# Reading a nanobody interface on stage V sporulation protein S, one swap at a time

The target is stage V sporulation protein S from Deinococcus, in a sequence that may be just one of its domains: MQLKVASHSAPKALAGAVSGLLRETPQVELQAVGPQAVNQAVKALAIARGYLEGDGIDLIVQPAFAPAQQGGVQMLLLVTAIRRL

The binder is a nanobody, and this is its starting design: QVQLQESGGGLVQAGGSLRLSCAASGRTSSIAQMGWFRQAPGKEREFVATIFASVDITYYTDSVKGRFTISRDNAKNTVYLQMNSLKPDDTAVYYCAATETYTVDYSDPDVWDYWGQGTQVTVSS

Both chains are numbered sequentially, so the nanobody numbers follow no antibody scheme. Every structure and binding outcome here comes from computation; none was measured in a laboratory.

The site combines the target's first residues (Met1 to Lys4), a loop with Ala6, His8 and Ser9, and a helical face including Ala13, Leu14, Ala17, Leu21 and Glu24. In the starting model, binder CDR2 lies on the helices: Phe52 against Ala17 and Leu21, Val55 against Leu21 and Glu24, Ile57 against Gly20. CDR3 covers the rest. Thr101 and Tyr102 run along the target's first strand, Val104 meets Ala13 and Leu14, and Asp105 hydrogen-bonds to Ser9.

Each candidate below changes the best design so far. Try to answer before reading the prediction.

1. Tyr102 in CDR3 touches the target's Met1, Gln2, Leu3 and Leu21, and its backbone hydrogen-bonds with the backbones of Gln2 and Lys4. Tyr102Phe removes only the hydroxyl. Is this swap harmful or helpful?
Prediction: Harmful, apparently, and by a large margin, so the starting design stays in place. Phe102 keeps every one of those contacts, so they don't explain the loss. The missing polar hydroxyl probably matters, in a way the model doesn't reveal.

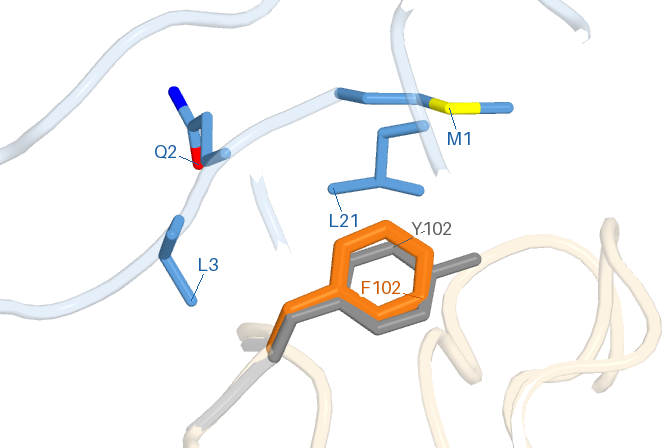
Close-up of Tyr102Phe, with the old side chain in gray, the new one in orange and the target's Met1, Gln2, Leu3 and Leu21 in blue. Throughout, dashed lines are the polar contacts of just the one model drawn; the discussion ignores those that don't recur across predictions.

2. Asp105 in CDR3 sits against the target's Ser9 and hydrogen-bonds to it. Asp105Val puts a greasy side chain there. Does this swap weaken binding?
Prediction: Yes, it does, heavily, and Asp105 is kept. The model can't place Val105 with confidence. A likely reason is that valine's side chain can't form a hydrogen bond with Ser9.

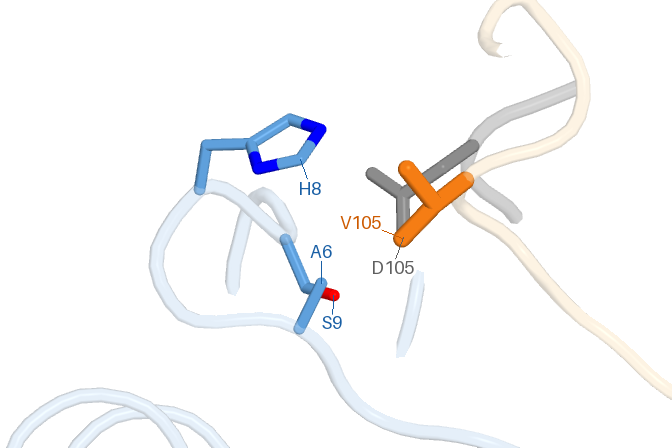
Close-up of Asp105Val beside the target's Ala6, His8 and Ser9.

3. Thr101 in CDR3 lies against the target's Gln2, Leu3 and Lys4. Thr101Ile trades a small, partly polar side chain for a larger, greasy one. True or false: this swap would boost the binder's affinity for the target.
Prediction: True, affinity goes up, and Ile101 joins the best design so far. It touches the same three residues, so the gain may come from its extra greasy surface.

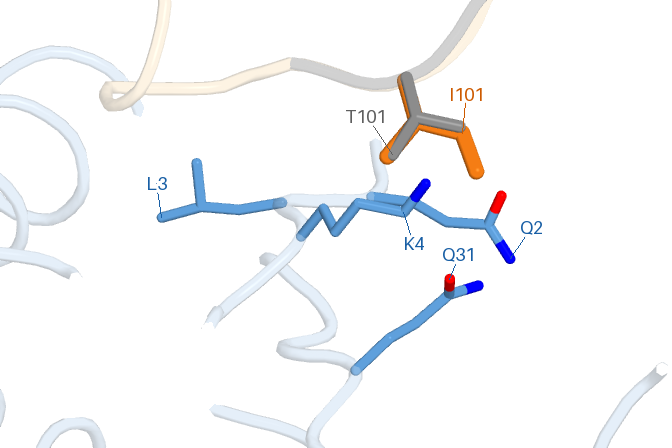
Close-up of Thr101Ile beside the target's Gln2, Leu3, Lys4 and Gln31.

4. This candidate makes three swaps: Ser54Lys + Thr99Ala + Asp110Gly. Ser54, in CDR2, only grazes the target's Met1 and Leu21; Thr99 and Asp110, in CDR3, have no steady contact with the target. Classify the variant as affinity-enhancing, affinity-reducing or neutral toward the target.
Prediction: Affinity-enhancing, and all three swaps are carried forward. Lys54 now rests on Met1, which its longer side chain could explain, while Ala99 and Gly110 still touch nothing steadily. The swaps came together, so the gain can't be assigned to any one of them.

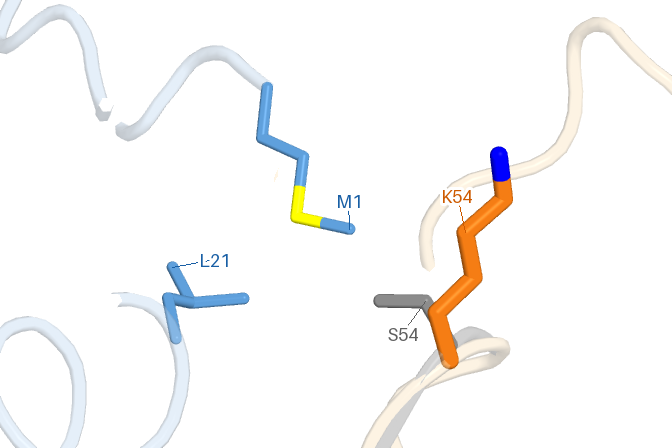
Close-up of Ser54Lys beside the target's Met1 and Leu21.

5. Lys54, now in the best design so far, rests on the target's Met1. Lys54Trp offers a bulky aromatic ring instead. Does this swap strengthen the binding of the binder to the target?
Prediction: No, binding gets weaker, and Lys54 remains. Trp54 has no steady contact with the target. The wide, rigid ring may suit this spot less well than lysine's slim, flexible chain.

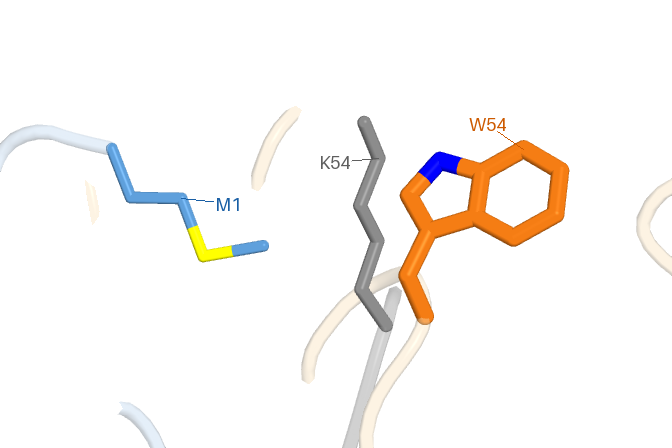
Close-up of Lys54Trp beside the target's Met1.

6. Phe52 in CDR2 presses on the target's Ala17 and Leu21. Phe52Leu stays greasy but gives up the aromatic ring. Is this swap harmful or helpful?
Prediction: Harmful, apparently, and severely, so Phe52 stays. Leu52 loses its steady hold on the helix, and Tyr102 also loses its packing on Gln2. Leucine is probably too small to fill the space the ring occupied.

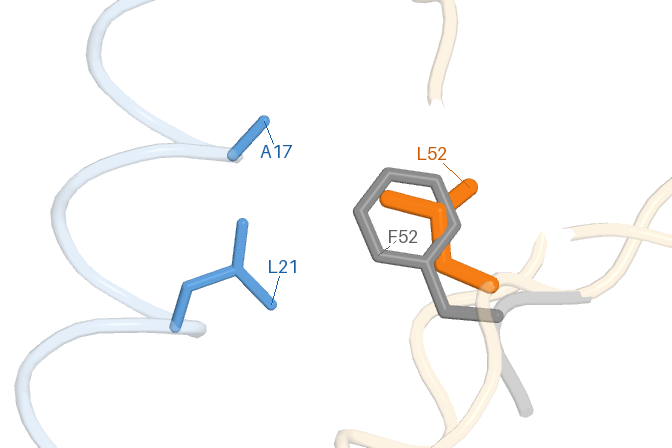
Close-up of Phe52Leu beside the target's Ala17 and Leu21.

7. Pro109 in CDR3 has no steady contact with the target. Pro109Leu replaces it with a greasy, more flexible residue. Does this swap weaken binding?
Prediction: No, binding looks about the same, and the best design so far keeps Pro109. Leu109 makes no steady contact either, which fits the lack of effect.

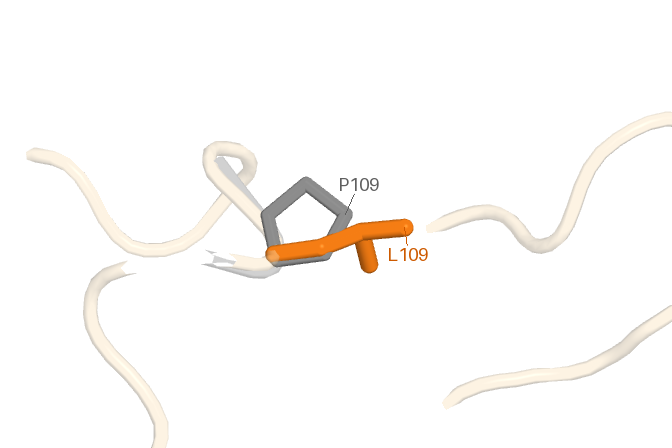
Close-up of Pro109Leu, with no target residue close enough to be drawn.

8. Glu100, early in CDR3, has no steady contact with the target. Glu100Lys reverses its charge. True or false: this swap would boost the binder's affinity for the target.
Prediction: False; affinity stays roughly level, and Glu100 is retained. Lys100 also lacks a steady contact, so the reversed charge probably has little nearby to act on.

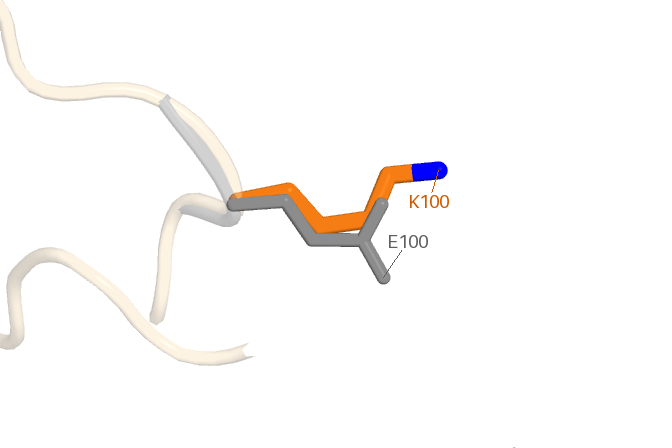
Close-up of Glu100Lys, with no target residue close enough to be drawn.

9. Asp105 still sits against the target's Ser9 and hydrogen-bonds to it. Asp105Tyr brings in a large aromatic side chain that can hydrogen-bond but carries no negative charge. Classify this variant as affinity-enhancing, affinity-reducing or neutral toward the target.
Prediction: Affinity-reducing, strongly so, and Asp105 holds its place. Tyr105 can't be positioned with confidence. It may simply be too large for a spot that takes a compact aspartate.

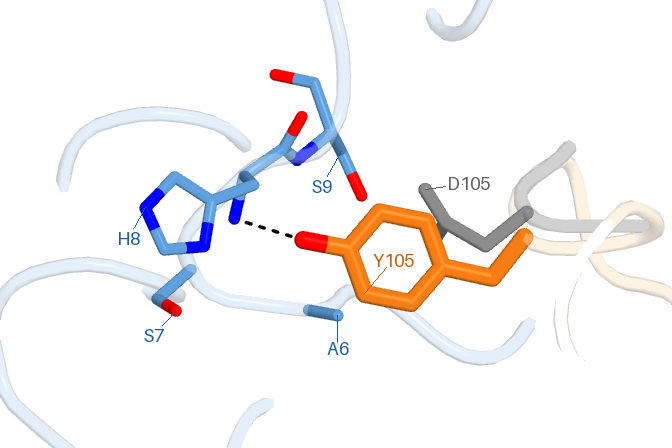
Close-up of Asp105Tyr beside the target's Ala6, Ser7, His8 and Ser9.

10. Ile57 in CDR2 rests on the target's Gly20. Ile57Glu introduces a negative charge. Does this swap strengthen the binding of the binder to the target?
Prediction: No, binding gets weaker, and Ile57 stays. Glu57 still lies against Gly20, so the listed contact doesn't account for the loss. One possible cause is the cost of placing a charge against a surface that offers it no partner.

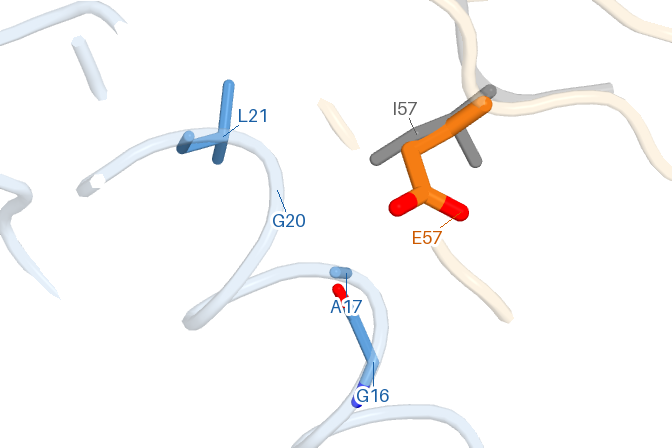
Close-up of Ile57Glu beside the target's Gly16, Ala17, Gly20 and Leu21.

11. Val104 in CDR3 packs against the target's Ala13 and Leu14. Val104Asp is similar in size but charged. Is this swap harmful or helpful?
Prediction: Harmful, apparently, with a large loss, so Val104 is kept. The model has no reliable position for Asp104. A charged group is likely a poor match for greasy Ala13 and Leu14.

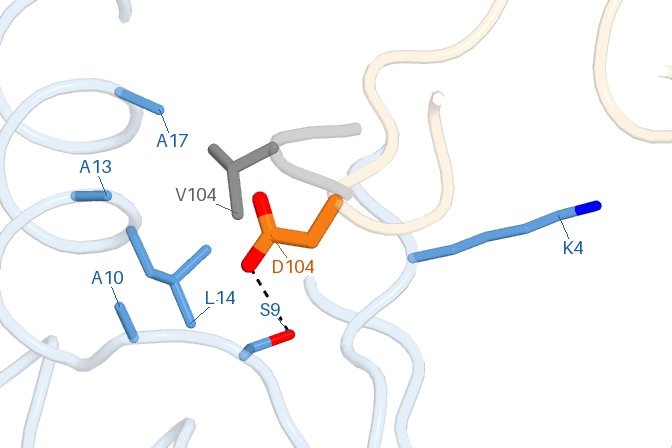
Close-up of Val104Asp beside the target's Lys4, Ser9, Ala10, Ala13, Leu14 and Ala17.

12. Ile101, carried in the best design so far, packs on the target's Gln2, Leu3 and Lys4. Ile101Trp is far larger. Does this swap weaken binding?
Prediction: Yes, it does, and Ile101 remains. Trp101 keeps all three contacts and adds Gln31, so the contacts alone would not foretell a loss. The ring's bulk may cost more than the added touch returns.

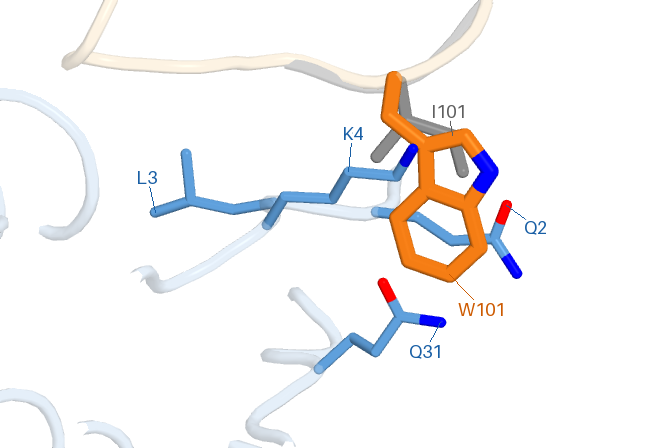
Close-up of Ile101Trp beside the target's Gln2, Leu3, Lys4 and Gln31.

13. This candidate rewrites three CDR3 contact positions at once: Ile101Tyr + Tyr102Ile + Val104Phe. The old residues cover the target's Gln2, Leu3 and Lys4 (Ile101), Met1, Gln2, Leu3 and Leu21 (Tyr102), and Ala13 and Leu14 (Val104). True or false: these swaps would boost the binder's affinity for the target.
Prediction: False; affinity goes down, and steeply. The best design so far is unchanged. None of the three new side chains has a dependable position. Losing Tyr102 may contribute, but the swaps can't be separated here.

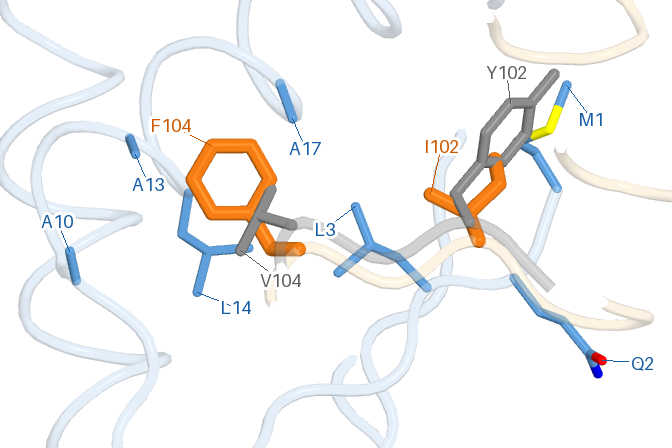
Close-up of Tyr102Ile and Val104Phe beside the target's Met1, Gln2, Leu3, Ala10, Ala13, Leu14 and Ala17.

14. Tyr106 in CDR3 has no steady contact with the target. Tyr106Pro replaces a large aromatic residue with one that restricts the backbone. Classify this variant as affinity-enhancing, affinity-reducing or neutral toward the target.
Prediction: Affinity-enhancing, and Pro106 enters the best design so far. It touches nothing steadily itself, but nearby Asp108 gains a hydrogen bond to the target's His8, while Ile57 loses its packing on Gly20. Perhaps the stiffer loop favors the Asp108 contact.

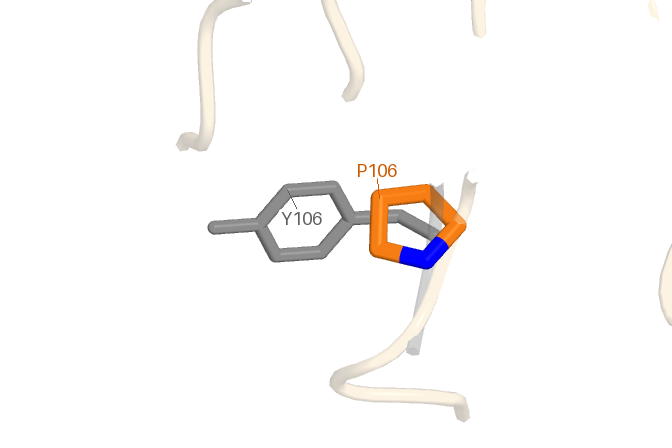
Close-up of Tyr106Pro, with no target residue close enough to be drawn.

15. Tyr102 still covers the target's Met1, Gln2, Leu3 and Leu21, with backbone hydrogen bonds to Gln2 and Lys4. Tyr102Arg substitutes a long, positively charged side chain. Does this swap strengthen the binding of the binder to the target?
Prediction: No, binding gets much weaker, and Tyr102 stays. Arg102 loses Gln2, including the backbone hydrogen bond there, and Asp108 loses its bond to His8; Ile57 regains Gly20. Arginine probably can't replace the aromatic ring on this largely greasy patch.

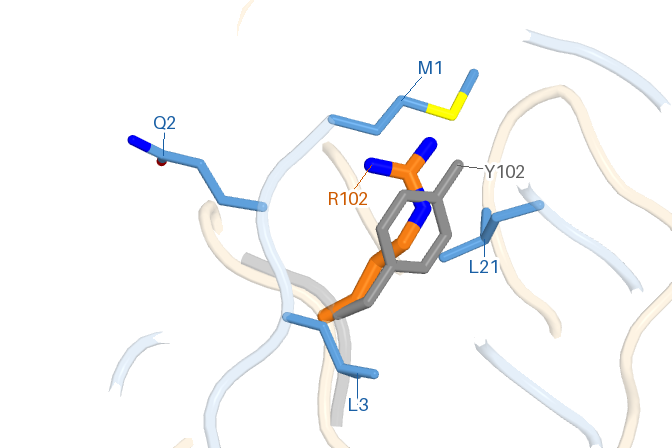
Close-up of Tyr102Arg beside the target's Met1, Gln2, Leu3 and Leu21.

16. Here the swaps are Lys54Val + Ile57Trp + Asp108Glu. Lys54 rests on the target's Met1, Ile57 now only skims Gly16, Ala17 and Gly20, and Asp108 packs on His8 and hydrogen-bonds to it. Is this combination harmful or helpful?
Prediction: Harmful, apparently, so all three old residues remain. Val54 still meets Met1, Trp57 only brushes Ala13 and Ala17, and Glu108 keeps the hydrogen bond but not the packing. Gly110 gains a backbone hydrogen bond to Lys4, while Val55 loses Leu21. That lost packing may contribute, though no single swap can be blamed.

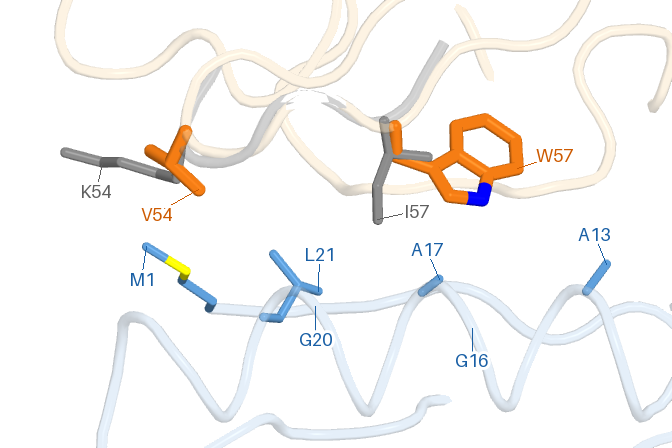
Close-up of Lys54Val and Ile57Trp beside the target's Met1, Ala13, Gly16, Ala17, Gly20 and Leu21.

17. This candidate combines Phe52Ser + Tyr102Val + Asp105Arg. Phe52 now packs on the target's Ala17 alone, Tyr102 covers Met1, Gln2, Leu3 and Leu21 with its two backbone hydrogen bonds, and Asp105 bonds to Ser9. Does this combination weaken binding?
Prediction: Yes, it does, by a wide margin, and none of the swaps is adopted. The model gives no trustworthy position for any of the new side chains. Lost aromatic surface and a reversed charge are plausible causes, but their shares are unknown.

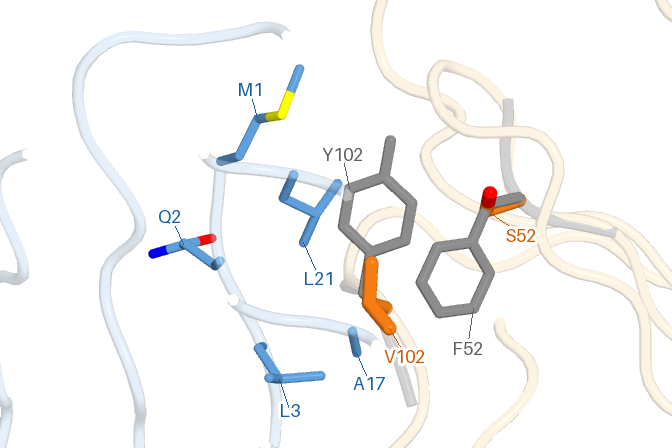
Close-up of Phe52Ser and Tyr102Val, the variant laid onto the earlier design's pose, beside the target's Met1, Gln2, Leu3, Ala17 and Leu21.

The overall best is therefore the design reached with Tyr106Pro, which also carries Ser54Lys, Thr99Ala, Thr101Ile and Asp110Gly: QVQLQESGGGLVQAGGSLRLSCAASGRTSSIAQMGWFRQAPGKEREFVATIFAKVDITYYTDSVKGRFTISRDNAKNTVYLQMNSLKPDDTAVYYCAAAEIYTVDPSDPGVWDYWGQGTQVTVSS

It is predicted to bind far better than the starting design, through an interface modelled with confidence.

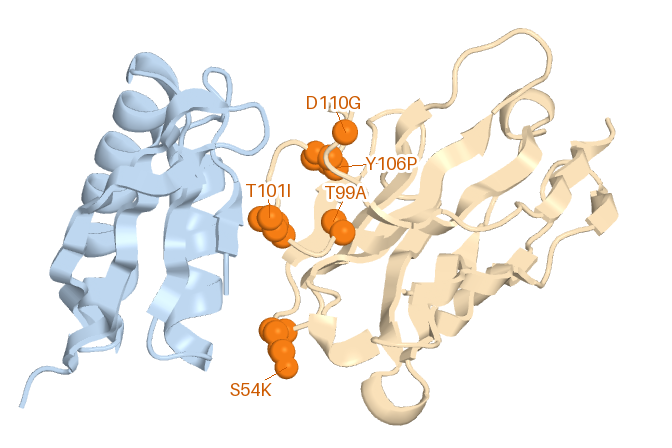
The whole final complex, with the target in pale blue, the binder in pale orange and the side chains that differ from the start as orange spheres.

What does this target want from a binder? The predictions favor an aromatic anchor at 52 against the helix at Ala17, and tyrosine itself at 102, where even phenylalanine costs a great deal. They favor a compact, greasy residue at 104 over Ala13 and Leu14, and aspartate at 105 facing Ser9. Position 101 does best with a mid-sized greasy side chain along Gln2 to Lys4: isoleucine is predicted to beat both threonine and tryptophan.

Other positions call for more caution. Lysine at 54 suits Met1 better than tryptophan does, but its gain over serine arrived with two other swaps. At 57, a negative charge is best avoided. Aspartate at 108 can reach His8, though its own worth was never isolated. Away from direct contact, Glu100Lys and Pro109Leu change little, yet Tyr106Pro helps, so a residue that never touches the target can still matter. Above all, the predictions advise against disturbing Phe52, Tyr102, Val104 or Asp105, and against assuming that more bulk or more contacts means tighter binding.